Side-chain swaps in a minibinder against a Treponema esterase

A phenylalanine in a loop just beyond a helix marked the site studied on this esterase from Treponema. The site also took in the enzyme's N-terminal strand and a second loop leading into a helical stretch with two more phenylalanines. Every structure and every verdict on binding here came from computation, and none from measurement.

The target sequence was: MALIHAQFYSQSLMRNVPFCAFIPIEKPAQGEDAFKKSAQFQKGLKTLYLLHGLSGCETDWITLTCVRAYAAKKNLALIMPSAENRFYIDGALPNERYGTYVGEELVNASRALFNLSERREDTFIAGLSMGGAGAIRSACLYPETFSAAAGLSSAFLNSVHLAGNNPSFSQKWADSVFGSVENMEQTYKNAAKSLKERTKRELYPRFYLGCGTEDFLIEANRDFHRFLSENGIEHRYEESPGIHDWNFWDAGIKKVIDWLCPDTE

The starting binder, 81 residues long, was: MYYEVDIVLLNLDTGNLLPITVELEIEDPNVEEVEVEVDYEEGLIYILYIVKGKKYYPHPLKLDAPNVEVISAVPRRKSRR

Computed backbone of the complex, before any changes:
Amino acid sequence: MALIHAQFYSQSLMRNVPFCAFIPIEKPAQGEDAFKKSAQFQKGLKTLYLLHGLSGCETDWITLTCVRAYAAKKNLALIMPSAENRFYIDGALPNERYGTYVGEELVNASRALFNLSERREDTFIAGLSMGGAGAIRSACLYPETFSAAAGLSSAFLNSVHLAGNNPSFSQKWADSVFGSVENMEQTYKNAAKSLKERTKRELYPRFYLGCGTEDFLIEANRDFHRFLSENGIEHRYEESPGIHDWNFWDAGIKKVIDWLCPDTE
Amino acid sequence: MYYEVDIVLLNLDTGNLLPITVELEIEDPNVEEVEVEVDYEEGLIYILYIVKGKKYYPHPLKLDAPNVEVISAVPRRKSRR
């Protein structure tokens, strides 16, 4: 099993950005010629782009869950970027294009560094909280790239969530990240509507939404579930007992990986 | 057994250095050592295994661009945690 710490220069962020990659190592072929003829070399790996939550980084999924074990059983590569607290949204400044960073640049950079399948059908995105919302939105905006997306406890924020005492969740913060509180509240529904308007139904990504019934985001997830249903956008929706924590997300990402890759080995 | 492979690439077009750290967990007791081979013609970096003097080729890394030089690629055996 190979865990890789790398960087690339992001034009969207105008800086070097770290990422972590998990590359499952199957039985190596004896001799270079035998390897080059193998199905593994010719197909490339299925890939899950796995997004961290607020105040997280590129190593959170590896250090706080068993996701490596789940991915290894499915021969699934993981690509885990660092994206700060910018909700994977393109900001107003030319160095704040976090949506473009994840939806385009990261995919291109990882495919350049690793033998990943470039087929849409083999390209997935998921995340928790901020990263759950980012994954769903990215798949809606890039349906030609991602064939499936999953959000765990997705942070479909609205003005109720800004009323708390967290200084990182002020109206100034929402203005900086989303442009306005209204944009924050609408961006995920607008992405889903854009998908519906410009993409044939048979080319929609598969969607998985999961949230704990004791999570402070449960009502926002129920609302988004209703919105998708009312707009005829097929998705899997699951609620189960749980709060906003890594125990829920560890169990959730195992279910997501089984859903992405239903065949064992 | 655990290996760490520190790789430094130079993009000759941009002058940028790209550090890559590979952490390997190798459970096969027959693996004697890890070596690095670079195939500049195909643009591939192999972190390969040696078993009874034979080379075994796992999934390679790609070179980032067609004009890239490997500055260093050093495998080091690590203690278990």

The binder's second strand paired with the target's N-terminal strand, its fifth followed the target loop from Pro28 to Gly31, and its sixth reached target Leu113 and Phe114. Each round made one or two swaps in the best design so far, the incumbent.

Round 1 changed binder aspartate 39 to threonine and lysine 62 to tyrosine. Asp39, on the third strand, had formed a salt bridge with target Lys36 while lying near the like charge of Glu32. Lys62, on the sixth, had rested against target Ala112 through Asn115, with a backbone hydrogen bond to Leu113. The predicted interaction lost a great deal of strength against the incumbent, and the pair was dropped. No reliable bound structure emerged. A lost salt bridge or a crowded ring might have been responsible, but the two could not be separated.

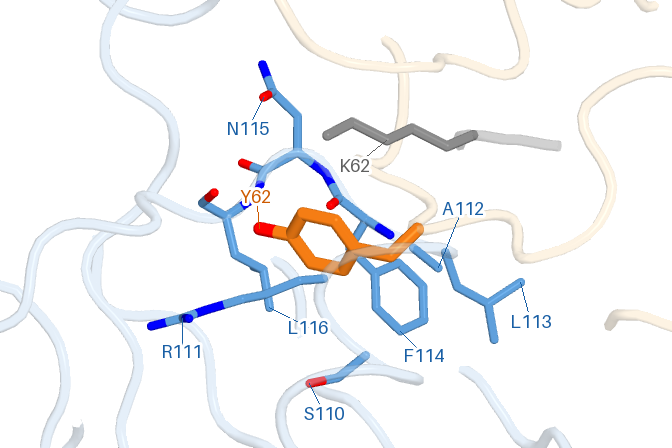
Binder lysine 62 to tyrosine is overlaid on the earlier pose beside target Ser110 through Leu116, with the old side chain gray, the new one orange and target residues blue. Only one of the repeated predictions is pictured each time, with dashes for its possible hydrogen bonds; the text follows the consensus of the predictions, so the two can differ.

Round 2 changed only binder lysine 62 to threonine, shortening the side chain that lay along target Ala112 through Asn115. With this swap, binding was likely to be comparable, and lysine stayed. Thr62 touched only target Leu113 but kept the backbone hydrogen bond, while binder His59 lost its hydrogen bond to target Gln40. The long reach of lysine appeared dispensable.

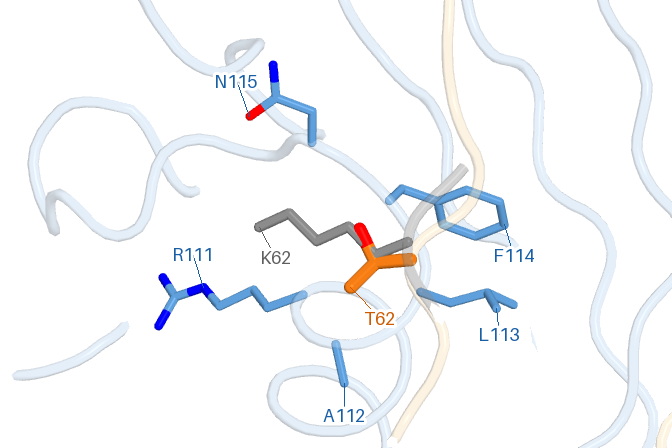
Binder lysine 62 to threonine is shown beside target Arg111 through Asn115.

Round 3 changed binder leucine 61 to serine, on the sixth strand, where the leucine had leaned against target Phe114. Next to the incumbent, the variant was predicted to bind far worse, and it was discarded. It could not be placed on the target with confidence. A small polar side chain probably failed to supply the hydrophobic surface that leucine had offered the ring.

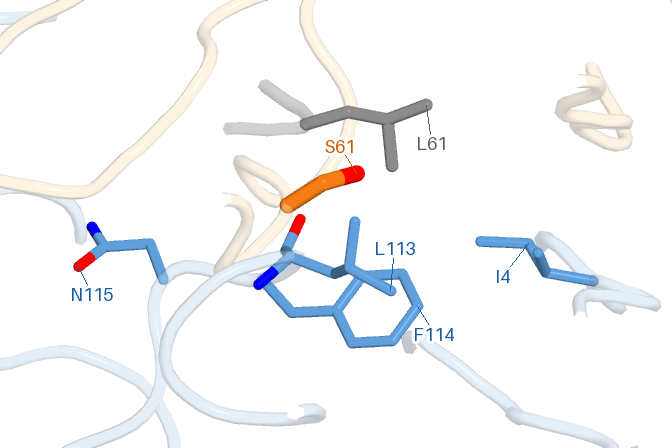
Binder leucine 61 to serine is overlaid on the earlier pose near target Ile4, Leu113, Phe114 and Asn115.

Round 4 changed binder aspartate 64 to proline, in a loop where the aspartate had only grazed target Ala112. The variant's computed affinity was far higher, and it became the incumbent. Pro64 settled against target Ala112 and Leu113. Elsewhere, binder Ile20 gained contact with target Leu113 and binder Thr21 with target His5, although some contacts with target Ala2, Gln30 and Phe35 lapsed. A nonpolar ring plausibly suited this hydrophobic helix end better than a carboxylate, and proline may also have stiffened the binder's loop.

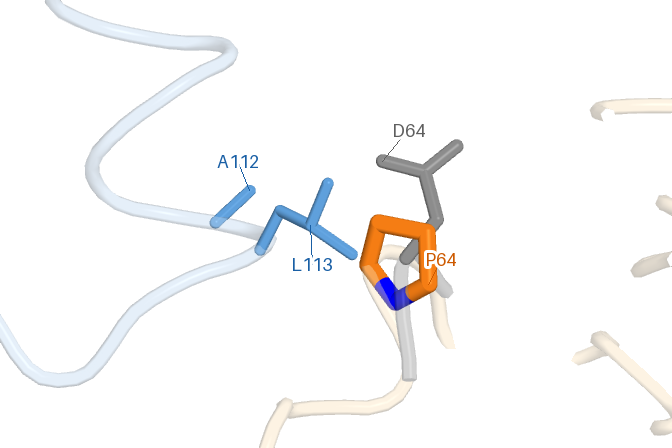
Binder aspartate 64 to proline is shown against target Ala112 and Leu113.

Round 5 changed binder aspartate 39 to serine and leucine 61 to tryptophan, replacing the partners of target Lys36 and Phe114, respectively. When these swaps entered the incumbent, predicted binding was greatly weakened, and neither was kept. No trustworthy pose remained to explain the loss. Tryptophan may have been too bulky for the space leucine filled, but removing the aspartate could also have contributed.

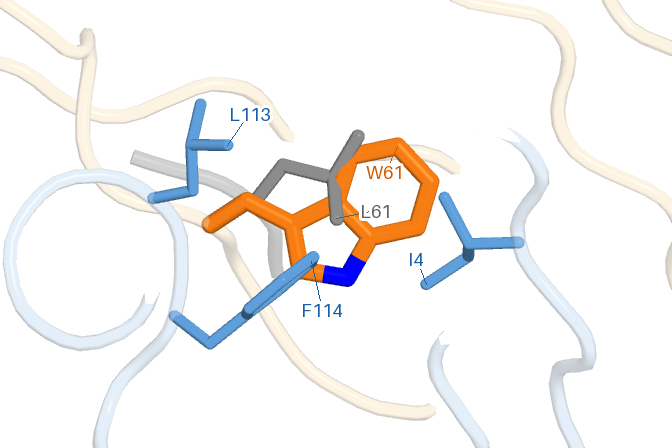
Binder leucine 61 to tryptophan is shown with target Ile4, Leu113 and Phe114.

Round 6 changed binder valine 22 to phenylalanine, on the second strand, where the valine had met target Ile4. The modelled interaction lost strength against the incumbent, so valine stayed. Phe22 reached target Ala2 as well as Ile4, but binder Thr21 no longer packed against target His5. The larger ring may have disturbed the fit of the paired strands.

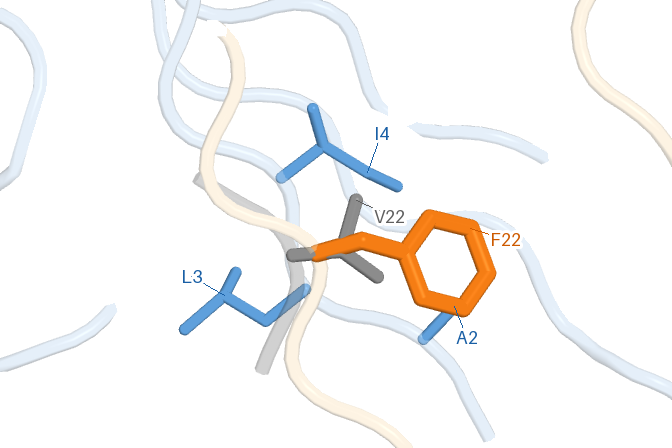
Binder valine 22 to phenylalanine is shown along target Ala2, Leu3 and Ile4.

Round 7 changed binder histidine 59 to glutamine and proline 60 to methionine, both on the sixth strand. In the incumbent, His59 had touched target Ile23, Phe35, Gln40, Leu45 and Asn115, and Pro60 only target Phe35. With both swaps made, binding was likely to be better, and this variant became the incumbent. Gln59 lay against target Ala2, Ile4 and Ile23, while Met60 reached target Phe35, Phe41 and Asn115. Binder Glu42 gained a salt bridge to target Lys36, and the lapsed contacts with target Gln30 and Phe35 returned, though binder Lys62 left target Asn115. Flexible methionine may have fitted the aromatic patch better, but the credit belonged to the pair.

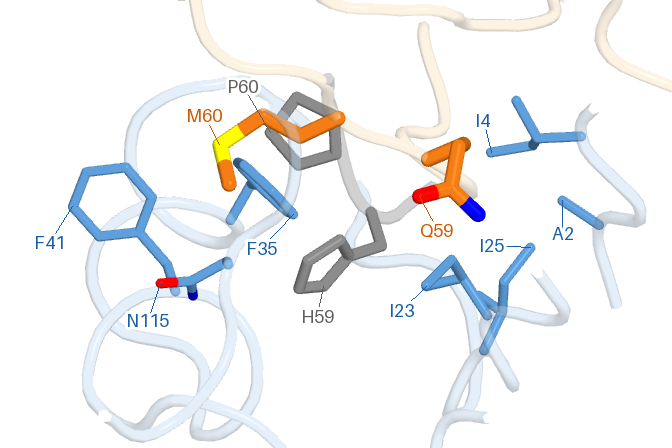
Binder histidine 59 to glutamine and proline 60 to methionine are shown among target Ala2, Ile4, Ile23, Phe35, Phe41 and Asn115.

Round 8 changed binder proline 19 to phenylalanine and isoleucine 20 to leucine. These second-strand residues had touched target Gln7 and Leu113, respectively. Next to the incumbent, the variant was predicted to bind about equally well, and it was not adopted. Phe19 added a backbone hydrogen bond with target Gln7, Leu20 added contact with target Ala6, and nearby binder residues reached target Phe8 and Tyr9. Binder Thr21 lost its packing against target His5, but the contacts did not clearly explain why a broader interface brought no gain.

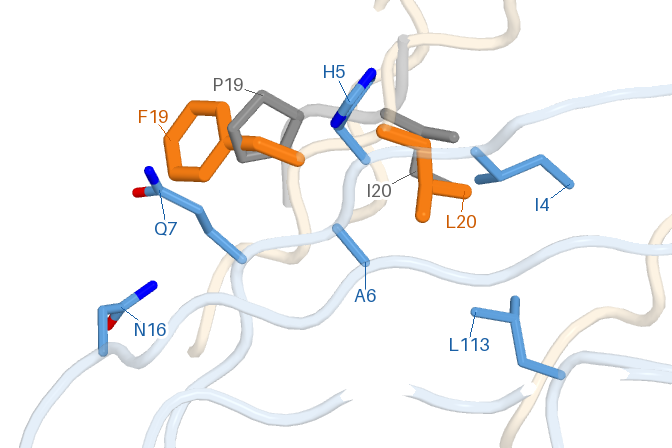
Binder proline 19 to phenylalanine and isoleucine 20 to leucine are shown near target Ile4 through Gln7 and Leu113.

Round 9 changed binder proline 19 to phenylalanine alone, at the position facing target Gln7. Its computed affinity seemed the same as the incumbent's, and proline remained. The backbone hydrogen bond appeared again, consistent with phenylalanine having the amide hydrogen that proline lacks, and binder Leu18 met target Phe8. Extending the strand pairing here apparently added little.

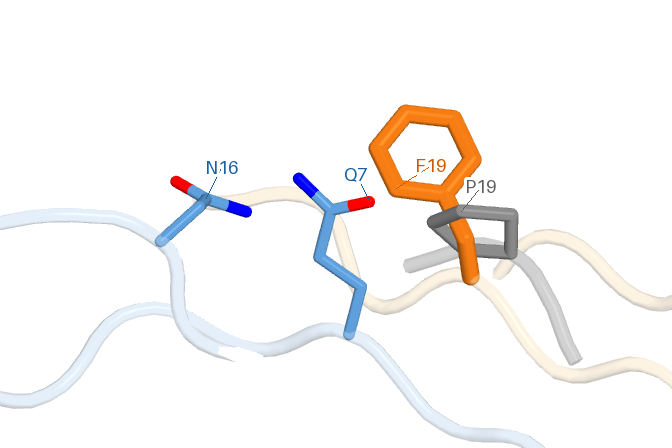
Binder proline 19 to phenylalanine is shown with target Gln7 and Asn16.

Round 10 changed binder tyrosine 46 to phenylalanine, on the fourth strand, where the ring had rested on target Glu32 and Phe35. When the swap was introduced, predicted binding was left essentially unchanged, and tyrosine stayed. Phe46 kept both contacts, suggesting that they did not need the hydroxyl.

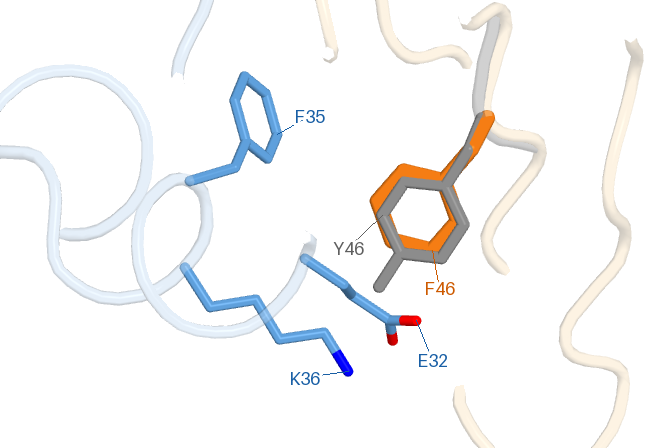
Binder tyrosine 46 to phenylalanine is shown beside target Glu32, Phe35 and Lys36.

Round 11 changed binder glutamate 25 to aspartate, a second-strand position that only brushed target Met1. The modelled interaction kept the strength of the incumbent, which remained in place. Asp25 was just as marginal a contact, so shortening the side chain probably removed nothing useful.

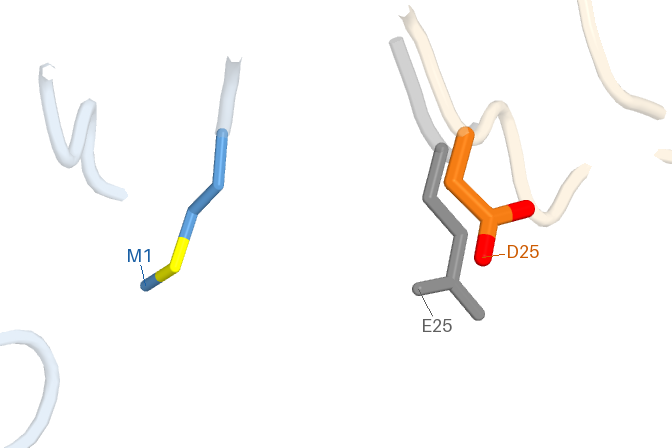
Binder glutamate 25 to aspartate is shown near target Met1.

Round 12 changed binder tyrosine 56 to phenylalanine and proline 58 to leucine. Tyr56, on the fifth strand, had lain against target Gln30 and hydrogen-bonded to it, while Pro58, in the following loop, had touched target Pro28. With these swaps, binding was expected to be comparable, and neither was carried forward. Phe56 kept the packing without the hydrogen bond, and Leu58 reached target Ile25 as well as Pro28. Either both changes were minor or they offset each other.

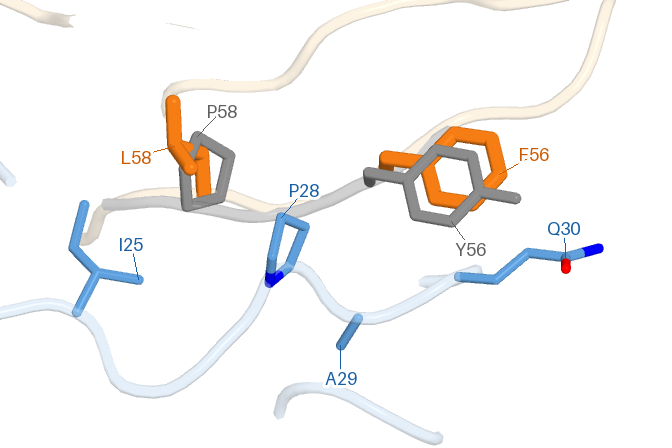
Binder tyrosine 56 to phenylalanine and proline 58 to leucine are shown with target Ile25, Pro28, Ala29 and Gln30.

Round 13 changed binder glutamate 23 to isoleucine. This second-strand glutamate had touched target Leu3 and His5, hydrogen-bonding to the histidine. Beside the incumbent, the variant was predicted to bind about as well, and glutamate was retained. Ile23 lost target His5 but kept its packing and backbone hydrogen bond with Leu3, so strand pairing probably mattered more than the polar side chain.

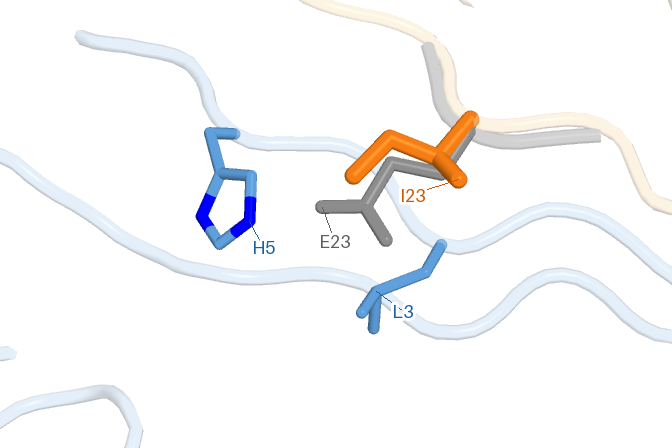
Binder glutamate 23 to isoleucine is shown against target Leu3 and His5.

Round 14 changed binder glutamate 42 to asparagine, at the loop position that formed a salt bridge with target Lys36. Predicted affinity seemed no different, and the incumbent stood. Asn42 made no lasting contact with the target. The bridge was apparently worth little, as is common when water competes for the charges.

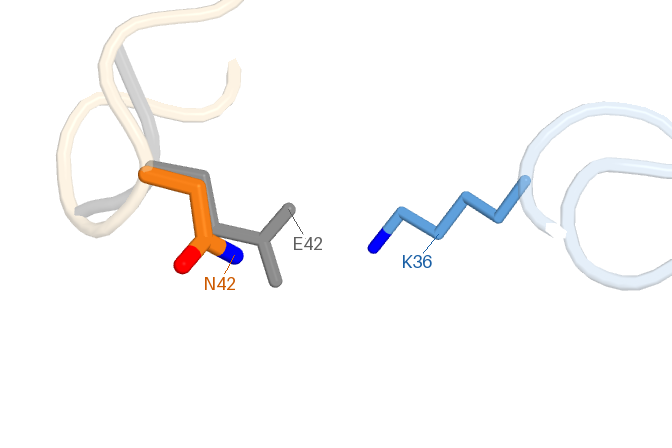
Binder glutamate 42 to asparagine is shown near target Lys36.

Round 15 changed binder isoleucine 20 to leucine and proline 58 to isoleucine, whose partners had been target Leu113 and Pro28, respectively. When both were introduced, modelled binding was essentially unchanged, and they were set aside. Both contacts survived, and Leu20 also met target Ala6. Binder Tyr56 lost its hydrogen bond to target Gln30, and binder Glu42 approached the like charge of target Glu32. Both swapped positions seemed to tolerate other aliphatic shapes.

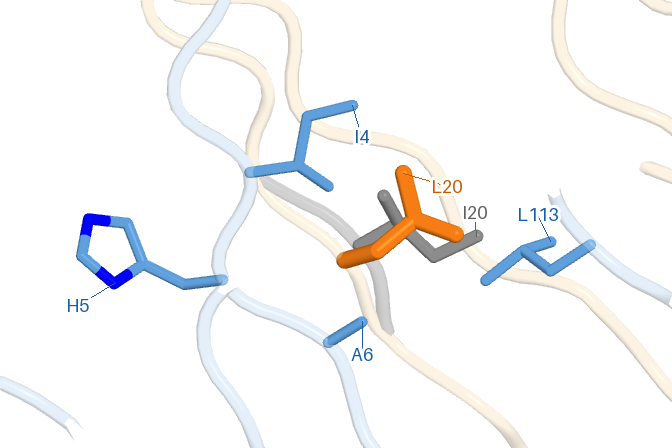
Binder isoleucine 20 to leucine is shown with target Ile4, His5, Ala6 and Leu113.

Round 16 changed binder glutamate 25 to lysine and proline 58 to leucine, the former at the fringe of target Met1 and the latter against target Pro28. The predicted interaction held the incumbent's strength, and the swaps were not kept. Lys25 scarcely reached the target, which may explain why a reversed charge was tolerated. Leu58 again added target Ile25, while binder Tyr56 lost its hydrogen bond to target Gln30.

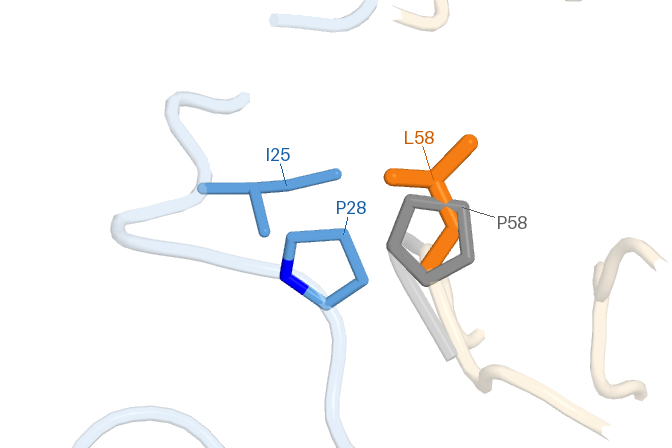
Binder proline 58 to leucine is shown beside target Ile25 and Pro28.

The best design overall was that of round 7, carrying histidine 59 to glutamine, proline 60 to methionine and aspartate 64 to proline. It was predicted to bind far better than the start, through a confidently modelled interface.

Its sequence was: MYYEVDIVLLNLDTGNLLPITVELEIEDPNVEEVEVEVDYEEGLIYILYIVKGKKYYPQMLKLPAPNVEVISAVPRRKSRR

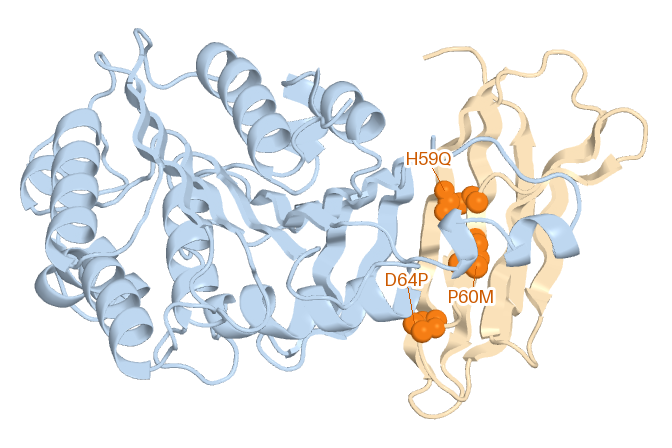
The whole final complex is shown with the target pale blue, the binder pale orange and the side chains that differ from the start as orange spheres.

The predictions favored a binder whose sixth strand and following loop covered the target's hydrophobic surfaces: leucine at 61 against target Phe114, proline at 64 by target Ala112, and glutamine at 59 together with methionine at 60, spanning target Ile4, Ile23, Phe35 and Phe41. Backbone hydrogen bonds joined binder positions 21 and 23 to the target's N-terminal strand, 55 and 57 to its Ala29 to Gly31 loop, and 62 to its Leu113. Binder position 22 did better with compact valine, 46 accepted either aromatic ring tried, and the swaps at 19, 20, 23, 25, 42, 56 and 58 made little net difference.

The predictions disfavored serine at binder position 61 and phenylalanine at 22. Tryptophan at 61, tyrosine at 62 and replacement of Asp39 also warranted caution, although these were tested only in pairs and none could be blamed alone.